# Reading a nanobody interface on a DUF4258 protein, mutation by mutation

The target is a DUF4258 domain-containing protein from Brevundimonas sp.; the sequence below may be just one domain of it. "DUF" marks a domain of unknown function.

Target sequence: MARGQGPWTPAQATQHINSCAKRDDLQLSWTHHATERMRERGLVMSDLLYLLKTGFVHDEAEASTREGFFKYRVEGTTPNSNRRAVRVVVIPDPKSSGMKLVTIMWRDER

The binder is a nanobody (VHH) of 114 residues.

Starting binder: QVQLQESGGGLVQAGGSLRLSCAASGSVKGIKYMGWYRQAPGKQREFVAISFRISTNYAGSVKGRFTISRDNAKNTVYLQMNSLEPEDTAVYYCNVGLRDGDYWGQGTQVTVSA

Here is the predicted structure of the unmutated complex.
């Protein structure tokens, strides 16, 4: 049964993103910007996957530049975050397990 | 328990090529991703490349020069490094992710001389 394209509520987004992150066929893409931001914060791929599997969306969706696709902010702590909360901005594909990672930051950054 | 064996490092002149390998053995069912990080003296460890299912990604500084590939039958990941520059000098670490966590190799030194 297909879900709507969004925007999803925070709870719906959390469920979709966590579910996709646990799948064996998960497809991820990410920008050079996201890669650089992970490096600056000492975060590695296992931190990203942990956050996607276990984190929460608290905020309402934001429009992306692509019609029918929305940005969500997933937040939580990760194995290498030293108990500091991390936020990742993702654009999930409502029809697959795919998602694009736009950027990553500490939650307490502006 | 997972064991990682890296190989292929060494000394090479600028403009040259090296191929790194990392073979995973032990409890290796369900490998999610295999990839490479590197660390130069006095710097933070940085992402180089990753093979995640059907997708790959590269650090911007190596894109177009490095190619990651995998042999899933052998649980082995490779990093073909072309057009090497002195700035590529570092210890290169294999990183392998499974369902319950990730594993790191002990590292292999790559030194690129002018």
């Amino acid at each position: 049964m297909a879900r709507g394209q969004g925007p999803w509520t925070p709870a719906q987004a959390t469920q979709h993103i966590n579910s996709c992150a646990k799948r064996d066929d998960l497809q991820l893409s990410w920008t050079h910007h996201a890669t650089e931001r992970m490096r600056e914060r000492g975060l590695v791929m296992s931190d990203l996957l942990y956050l996607l599997k276990t984190g929460f969306v608290h905020d309402e969706a934001e429009a992306s530049t692509r019609e029918g696709f929305f940005k969500y902010r997933v937040e939580g702590t990760t194995p290498n975050s030293n108990r500091r909360a991390v936020r990742v901005v993702v654009i999930p594909d409502p029809k697959s397990s795919g998602m694009k990672l736009v950027t990553i930051m500490w939650r307490d950054e502006r | 328990q997972v064991q990682l064996q890296e190989s292929g490092g060494g000394l090479v002149q600028a403009g040259g090529s090296l191929r790194l390998s990392c073979a995973a053995s032990g409890s290796v069912k369900g490998i999610k991703y295999m990839g490479w990080y590197r660390q130069a003296p006095g710097k933070q460890r940085e992402f180089v490349a990753i093979s995640f299912r059907i997708s790959t990604n590269y650090a911007g500084s190596v894109k177009g020069r490095f190619t990651i590939s995998r042999d899933n039958a052998k649980n082995t990941v490779y990093l073909q490094m072309n057009s090497l520059e002195p700035e590529d000098t570092a210890v290169y670490y294999c990183n392998v992710g499974l369902r319950d966590g990730d594993y790191w190799g002990q590292g292999t030194q790559v030194t690129v001389s002018a």

Both chains are numbered sequentially from the first residue shown, so antibody numbering schemes don't apply.

The target site combines a helix (M45, S46, L49, K53), a strand (Q27, L28, S29, W30) and a loop (R23, D24, D25, L26), with V44 beside the helix. Its middle is greasy; its rim carries charges such as D24, D25, R39 and K53. The binder meets it with CDR1, CDR2, a little of CDR3, and some framework.

Everything here, structures and binding effects alike, is computed, not measured. Each variant is compared with the reference, meaning the best design up to that point.

## 1. N57H, A59M, R99E, D102R

In CDR2, N57 hydrogen-bonds to the backbone of target W30 and packs against that residue, while A59 has no steady contact. In CDR3, R99 only grazes target K53, and D102 hydrogen-bonds to target S46.

N57H, A59M, R99E and D102R vs. the reference: predicted to be much weaker. The reference stays. The model finds no placement it trusts, so new contacts can't be read. D102R swaps an acid for a base, which may cost the S46 contact, but four mutations share the blame.

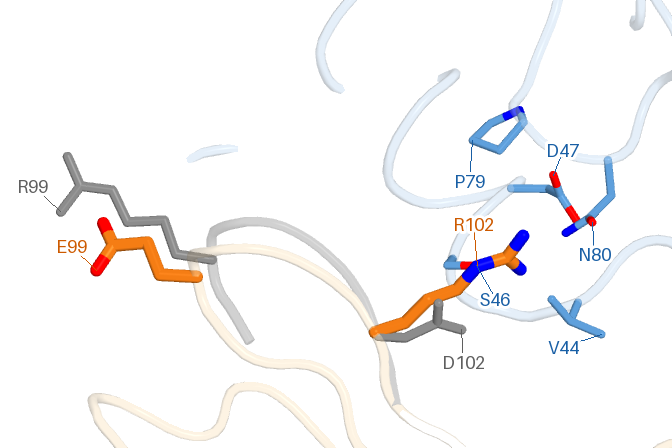
Close-up of D102R and R99E laid onto the earlier pose, with the old side chains gray, the new ones orange and target residues including V44, S46 and D47 blue. Each close-up shows one of several predicted models, with close polar atoms joined by dashes; the text counts only contacts that most of the models share.

## 2. F52L

F52, in CDR2, packs against target L26, L28 and L49. This variant changes nothing else.

The binder bearing F52L is predicted to engage the target less tightly than the reference does, so the reference stays. L52 keeps only L28, and the hydrogen bonds from R53 to the D24 backbone and from S55 to the L28 backbone disappear. The smaller leucine probably covers less of the greasy surface here.

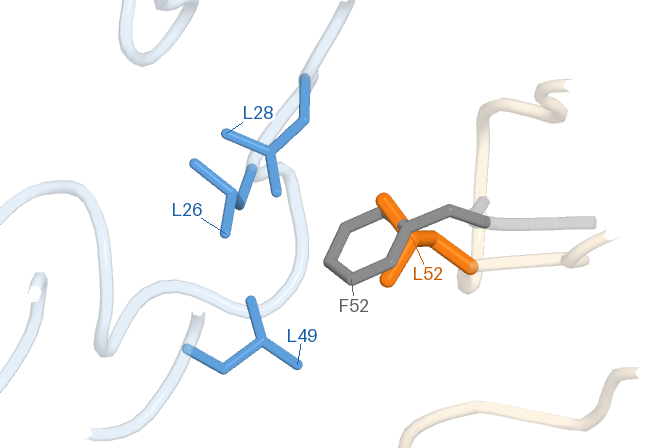
Close-up of F52L beside target L26, L28 and L49.

## 3. I54A, N57M

Both positions are in CDR2. I54 packs on target Q27; N57 has its hydrogen bond to the W30 backbone and its packing on W30.

Predicted binding after I54A and N57M is about the same, and the reference is kept. A54 has no steady contact, while M57 still packs on W30 without the hydrogen bond. Methionine's greasy side chain may make up for the lost polar contact.

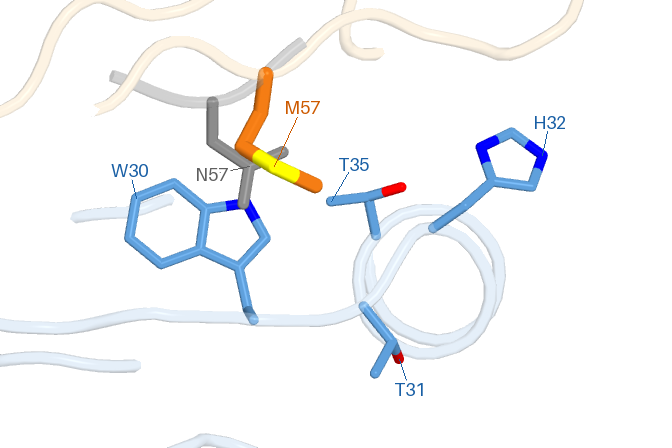
Close-up of N57M with target W30, T31, H32 and T35.

## 4. Y33S, F52W, R53K, D102L

Y33, in CDR1, packs on target M45 and L49 and hydrogen-bonds to the S46 backbone. F52 covers L26, L28 and L49, R53 contacts D24 and hydrogen-bonds to its backbone, and D102 holds S46.

Note: Y33S, F52W, R53K and D102L together are expected to weaken the complex with the target severely. The reference is unchanged. No reliable pose emerges. Y33S removes a large aromatic side chain from a greasy spot, a plausible part of the loss, though nothing here isolates it.

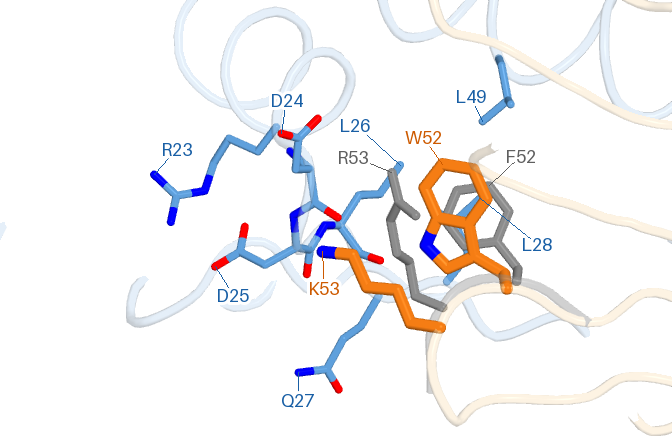
Close-up of F52W and R53K laid onto the earlier pose, near target D24, L26, L28 and L49.

## 5. Y33K

This mutation stands alone. It replaces the same CDR1 tyrosine, with its packing on target M45 and L49 and its hydrogen bond to the S46 backbone.

If you make Y33K in this binder, predicted binding to the target goes down sharply, and the reference stays put. The model can no longer place the interface with confidence. The likely reason is that lysine brings a positive charge to a spot lined by nonpolar M45 and L49.

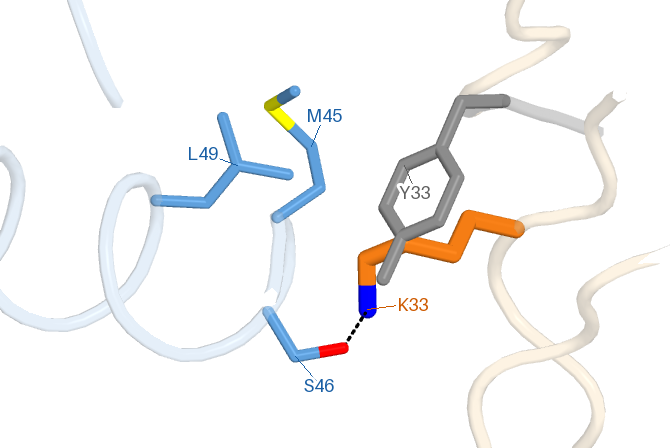
Close-up of Y33K with target M45, S46 and L49.

## 6. Y33N, R53I, I54T, D102E

The old residues are Y33 on M45, L49 and the S46 backbone; R53 on D24; I54 on Q27; and D102 on S46.

Y33N, R53I, I54T and D102E vs. the reference: much weaker, by prediction. The reference carries on. Again, no dependable pose is available. Asparagine is small and polar where the tyrosine was large and aromatic, and R53I gives up a positive charge near acidic D24. Either could contribute.

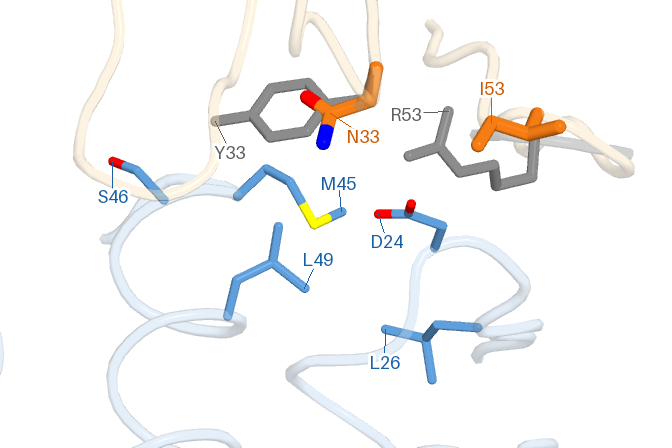
Close-up of R53I and Y33N laid onto the earlier pose, with target D24, L26, M45, S46 and L49.

## 7. Y33V, I50L

Y33 plays the part described above. I50, at the start of CDR2, packs on target W30 and M45.

The binder bearing Y33V and I50L is predicted to engage the target less tightly than the reference does, and is not carried forward. Its pose is too uncertain to interpret. Valine is nonpolar but much smaller than tyrosine and has no hydroxyl, so lost coverage is a reasonable guess. I50L can't be ruled out.

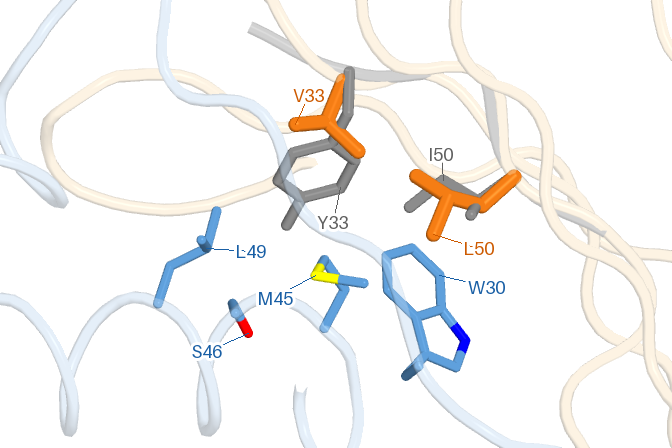
Close-up of Y33V and I50L laid onto the earlier pose, with target W30, M45, S46 and L49.

## 8. I50K, F52V, I54W, D102E

I50 sits on W30 and M45, F52 on L26, L28 and L49, I54 on Q27, and D102 on S46.

Binding after I50K, F52V, I54W and D102E is predicted to be weaker, leaving the reference in place. The binder settles in a different pose. W54 now reaches target L26 and L49, but K50, V52 and E102 have no steady contact. One new aromatic contact probably doesn't repay three lost ones.

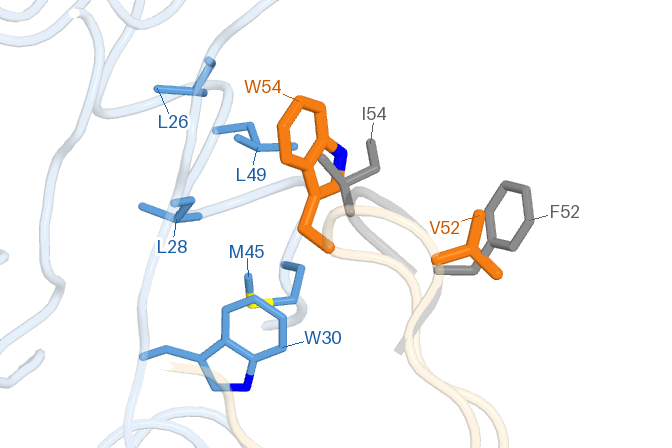
Close-up of F52V and I54W, the old binder laid onto the new pose, with target L26, L28, W30, M45 and L49.

## 9. S55V, N57F

S55, in CDR2, hydrogen-bonds to the backbone of target L28. N57 hydrogen-bonds to the W30 backbone and packs on W30.

Note: S55V plus N57F is expected to weaken the complex with the target, so the reference remains. F57 packs on W30 and T35, but V55 only brushes L28. Valine can't make the serine's side-chain hydrogen bond, and the extra aromatic packing apparently doesn't compensate.

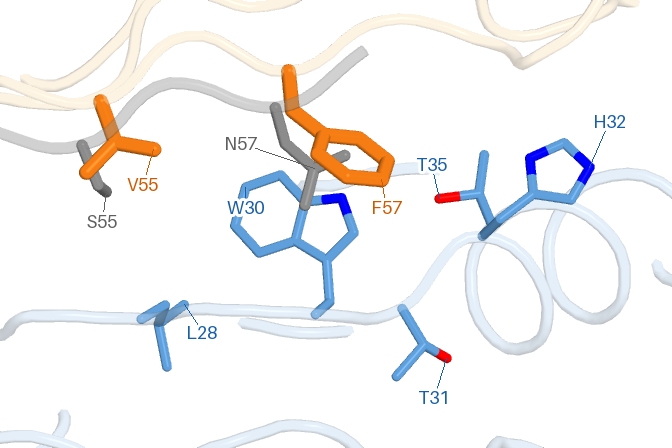
Close-up of N57F and S55V with target L28, W30, T31, H32 and T35.

## 10. K32R, Y33F, R53K, I54A

K32, in CDR1, forms a salt bridge with target D24. Y33 covers M45 and L49 and hydrogen-bonds to the S46 backbone, R53 contacts D24, and I54 packs on Q27.

If you make K32R, Y33F, R53K and I54A in this binder, predicted binding to the target goes up. This variant becomes the new reference. R32 hydrogen-bonds to the backbones of A21 and R23, despite the like charge of target K53 nearby. F33 packs on M45, S46 and L49, while the binder's K53 and A54 touch the target only lightly. Several older contacts are gone, so the contacts don't clearly explain the gain.

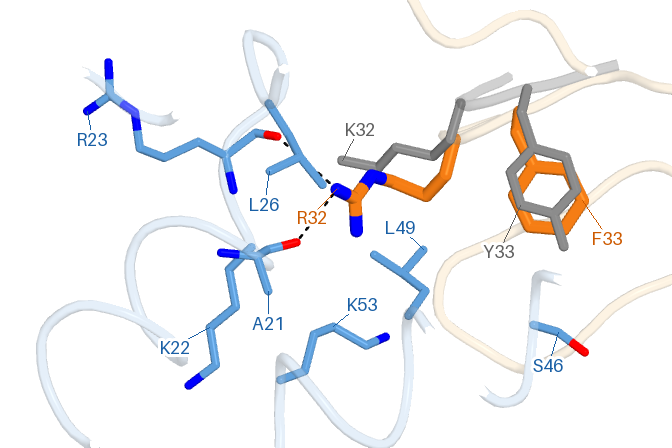
Close-up of K32R and Y33F with target A21, K22, R23, L26, S46, L49 and K53.

## 11. F52L

This mutation is tested alone again, now in the new reference, where F52 packs on target L28 and M45.

F52L vs. the reference: stronger, as modelled. It becomes the reference. L52 packs on L26, the binder's K53 gains a salt bridge with D24, Q44 hydrogen-bonds to R39, and S55 packs on Q27. R32 loses its bond to the R23 backbone. Perhaps the smaller side chain now lets its neighbours settle better; the effect clearly depends on the surrounding residues.

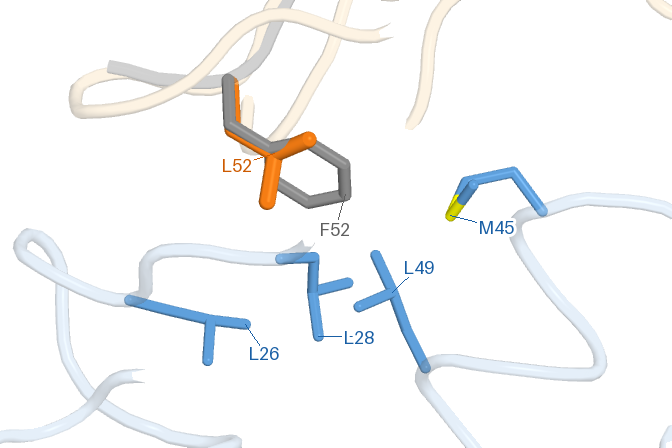
Close-up of F52L in the updated binder, with target L26, L28, M45 and L49.

## 12. F33L, N57T

F33 packs on target M45, S46 and L49. N57 now hydrogen-bonds to the L28 backbone and packs on W30.

The binder bearing F33L and N57T is predicted to engage the target less tightly than the reference does, so the reference holds. L33 touches the same three residues, and R32 even gains contacts with K22, L49 and the R23 backbone. T57 keeps only W30, and D102 no longer packs on S46. Losing the aromatic ring at 33 may matter, but the pair isn't separated.

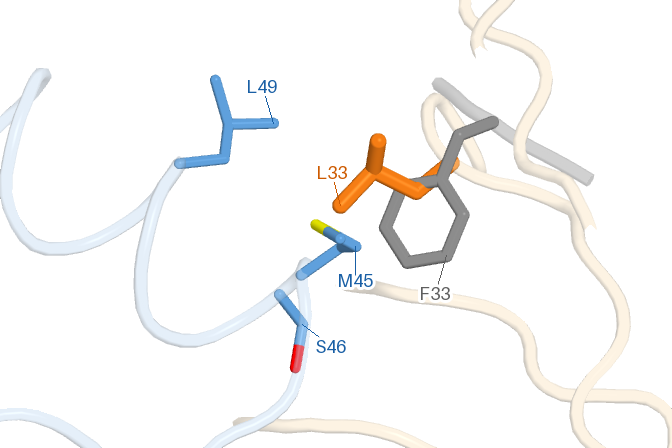
Close-up of F33L with target M45, S46 and L49.

## 13. F33P, I50V, A54D, D102G

F33 covers M45, S46 and L49, I50 sits on W30 and M45, A54 rests against target D25, and D102 holds S46.

Predicted binding after F33P, I50V, A54D and D102G is far weaker. The reference is retained, and the pose can't be trusted. A54D sets an acid near acidic D25, and D102G removes the side chain that bonds to S46. Both are plausible costs, neither proven.

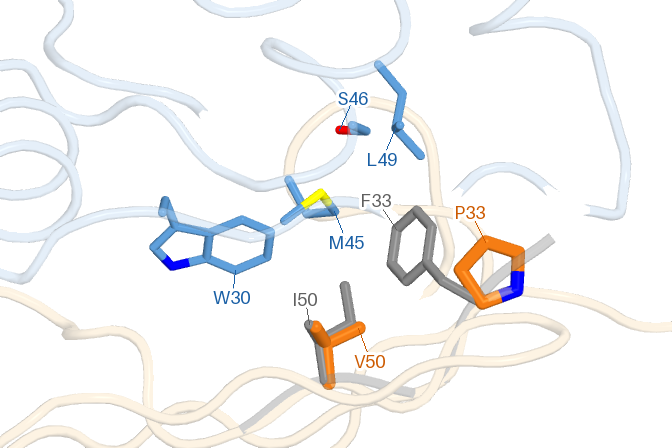
Close-up of F33P and I50V laid onto the earlier pose, with target W30, M45, S46 and L49.

## 14. R32S, I50Y, A54I, N57D

R32 hydrogen-bonds to the A21 backbone, I50 packs on W30 and M45, A54 on D25, and N57 on W30 with a hydrogen bond to the L28 backbone.

Note: R32S, I50Y, A54I and N57D are expected to weaken the complex with the target by a wide margin. The reference stays. S32 loses its contact. Y50 keeps its packing and adds a bond to the L28 backbone, I54 still meets D25, and D57 bonds to the W30 backbone without packing there. These contacts don't explain so large a drop.

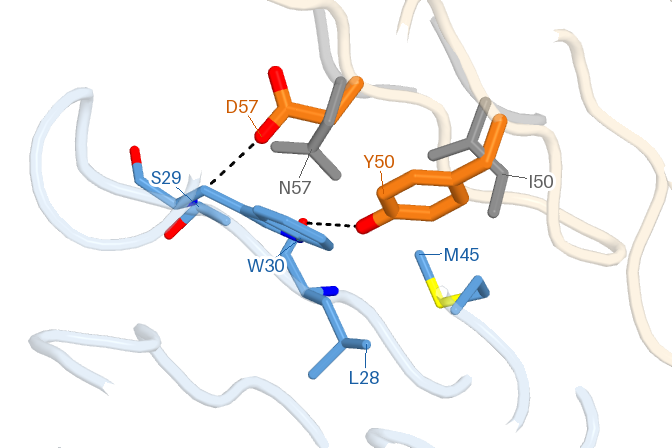
Close-up of I50Y and N57D with target L28, S29, W30 and M45.

## 15. I50T, N57M

The old I50 packs on W30 and M45; N57 packs on W30 and hydrogen-bonds to the L28 backbone.

If you make I50T and N57M in this binder, predicted binding to the target goes up, and this variant becomes the reference. T50 keeps M45 only, while M57 spreads over L28, S29, W30 and M45. Methionine's long nonpolar side chain suits that greasy patch, though the two mutations share the credit.

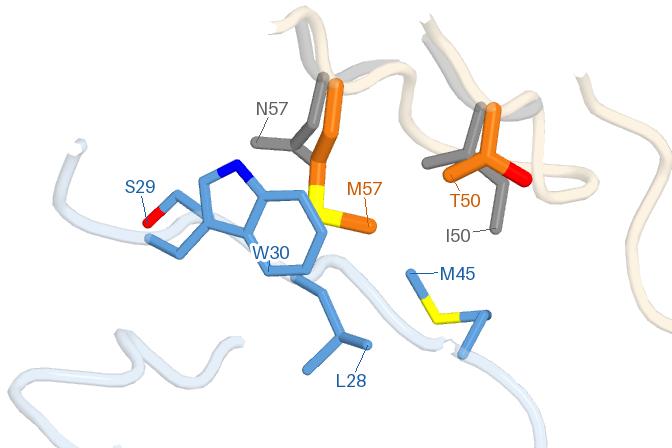
Close-up of N57M and I50T with target L28, S29, W30 and M45.

## 16. L52F, A54Y, M57N, D102N

L52 packs on L26 and L28, A54 on D25, M57 on L28, S29, W30 and M45, and D102 on S46, with a hydrogen bond.

L52F, A54Y, M57N and D102N vs. the reference: much weaker, by prediction. The reference stands. No confident arrangement survives. M57N trades a broad nonpolar side chain for a small polar one, a likely but unisolated cost.

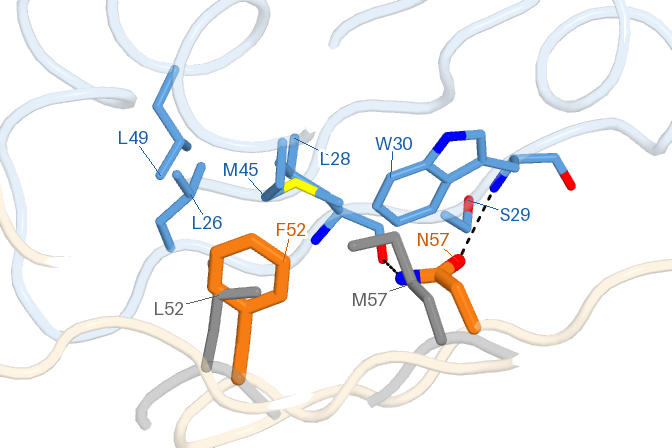
Close-up of M57N and L52F with target L26, L28, S29, W30, M45 and L49.

## The overall best design

The best design is the variant from section 15. It carries K32R, Y33F, I50T, F52L, R53K, I54A and N57M, and is predicted to bind far more strongly than the starting binder.

Final binder: QVQLQESGGGLVQAGGSLRLSCAASGSVKGIRFMGWYRQAPGKQREFVATSLKASTMYAGSVKGRFTISRDNAKNTVYLQMNSLEPEDTAVYYCNVGLRDGDYWGQGTQVTVSA

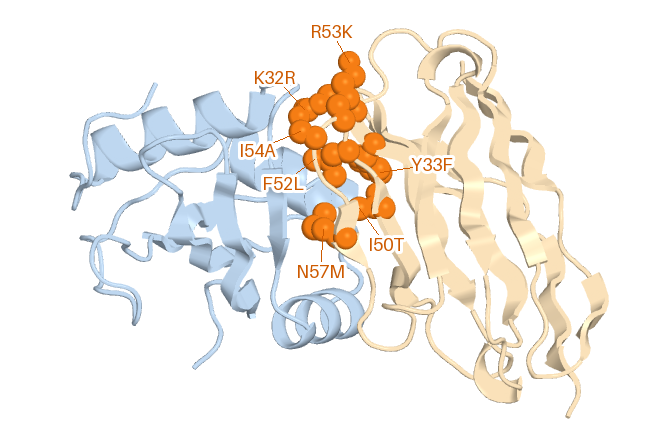
The whole final complex, target pale blue and binder pale orange, with side chains that differ from the start as orange spheres.

## What this target wants from a binder

The predictions favor a greasy centre with a polar, charge-matched rim. Position 33 faces M45, S46 and L49 and favors a large aromatic: phenylalanine serves without tyrosine's hydrogen bond, while lysine alone is very costly. Smaller replacements appear only in losing variants, always with other changes.

At 57, methionine covers the L28 and W30 patch well, but its benefit was never isolated. Position 52 needs a nonpolar side chain whose best size depends on its neighbours: leucine hurts in the first background and helps in the later one. Threonine at 50 is acceptable beside M57.

On the rim, keep a positive charge at 53 for D24, and arginine at 32 for the A21 backbone. Alanine at 54 is tolerated; bulky or acidic replacements there appear only in losing combinations. Keep S55 for the L28 backbone and D102 for S46, with the caveat that neither was tested alone. The framework also contributes: Y37 and W104 pack on V44, Q44 and E46 meet R39, and F47 meets W30.

Above all, avoid putting charge against M45 and L49, and re-test a rejected mutation once its surroundings change.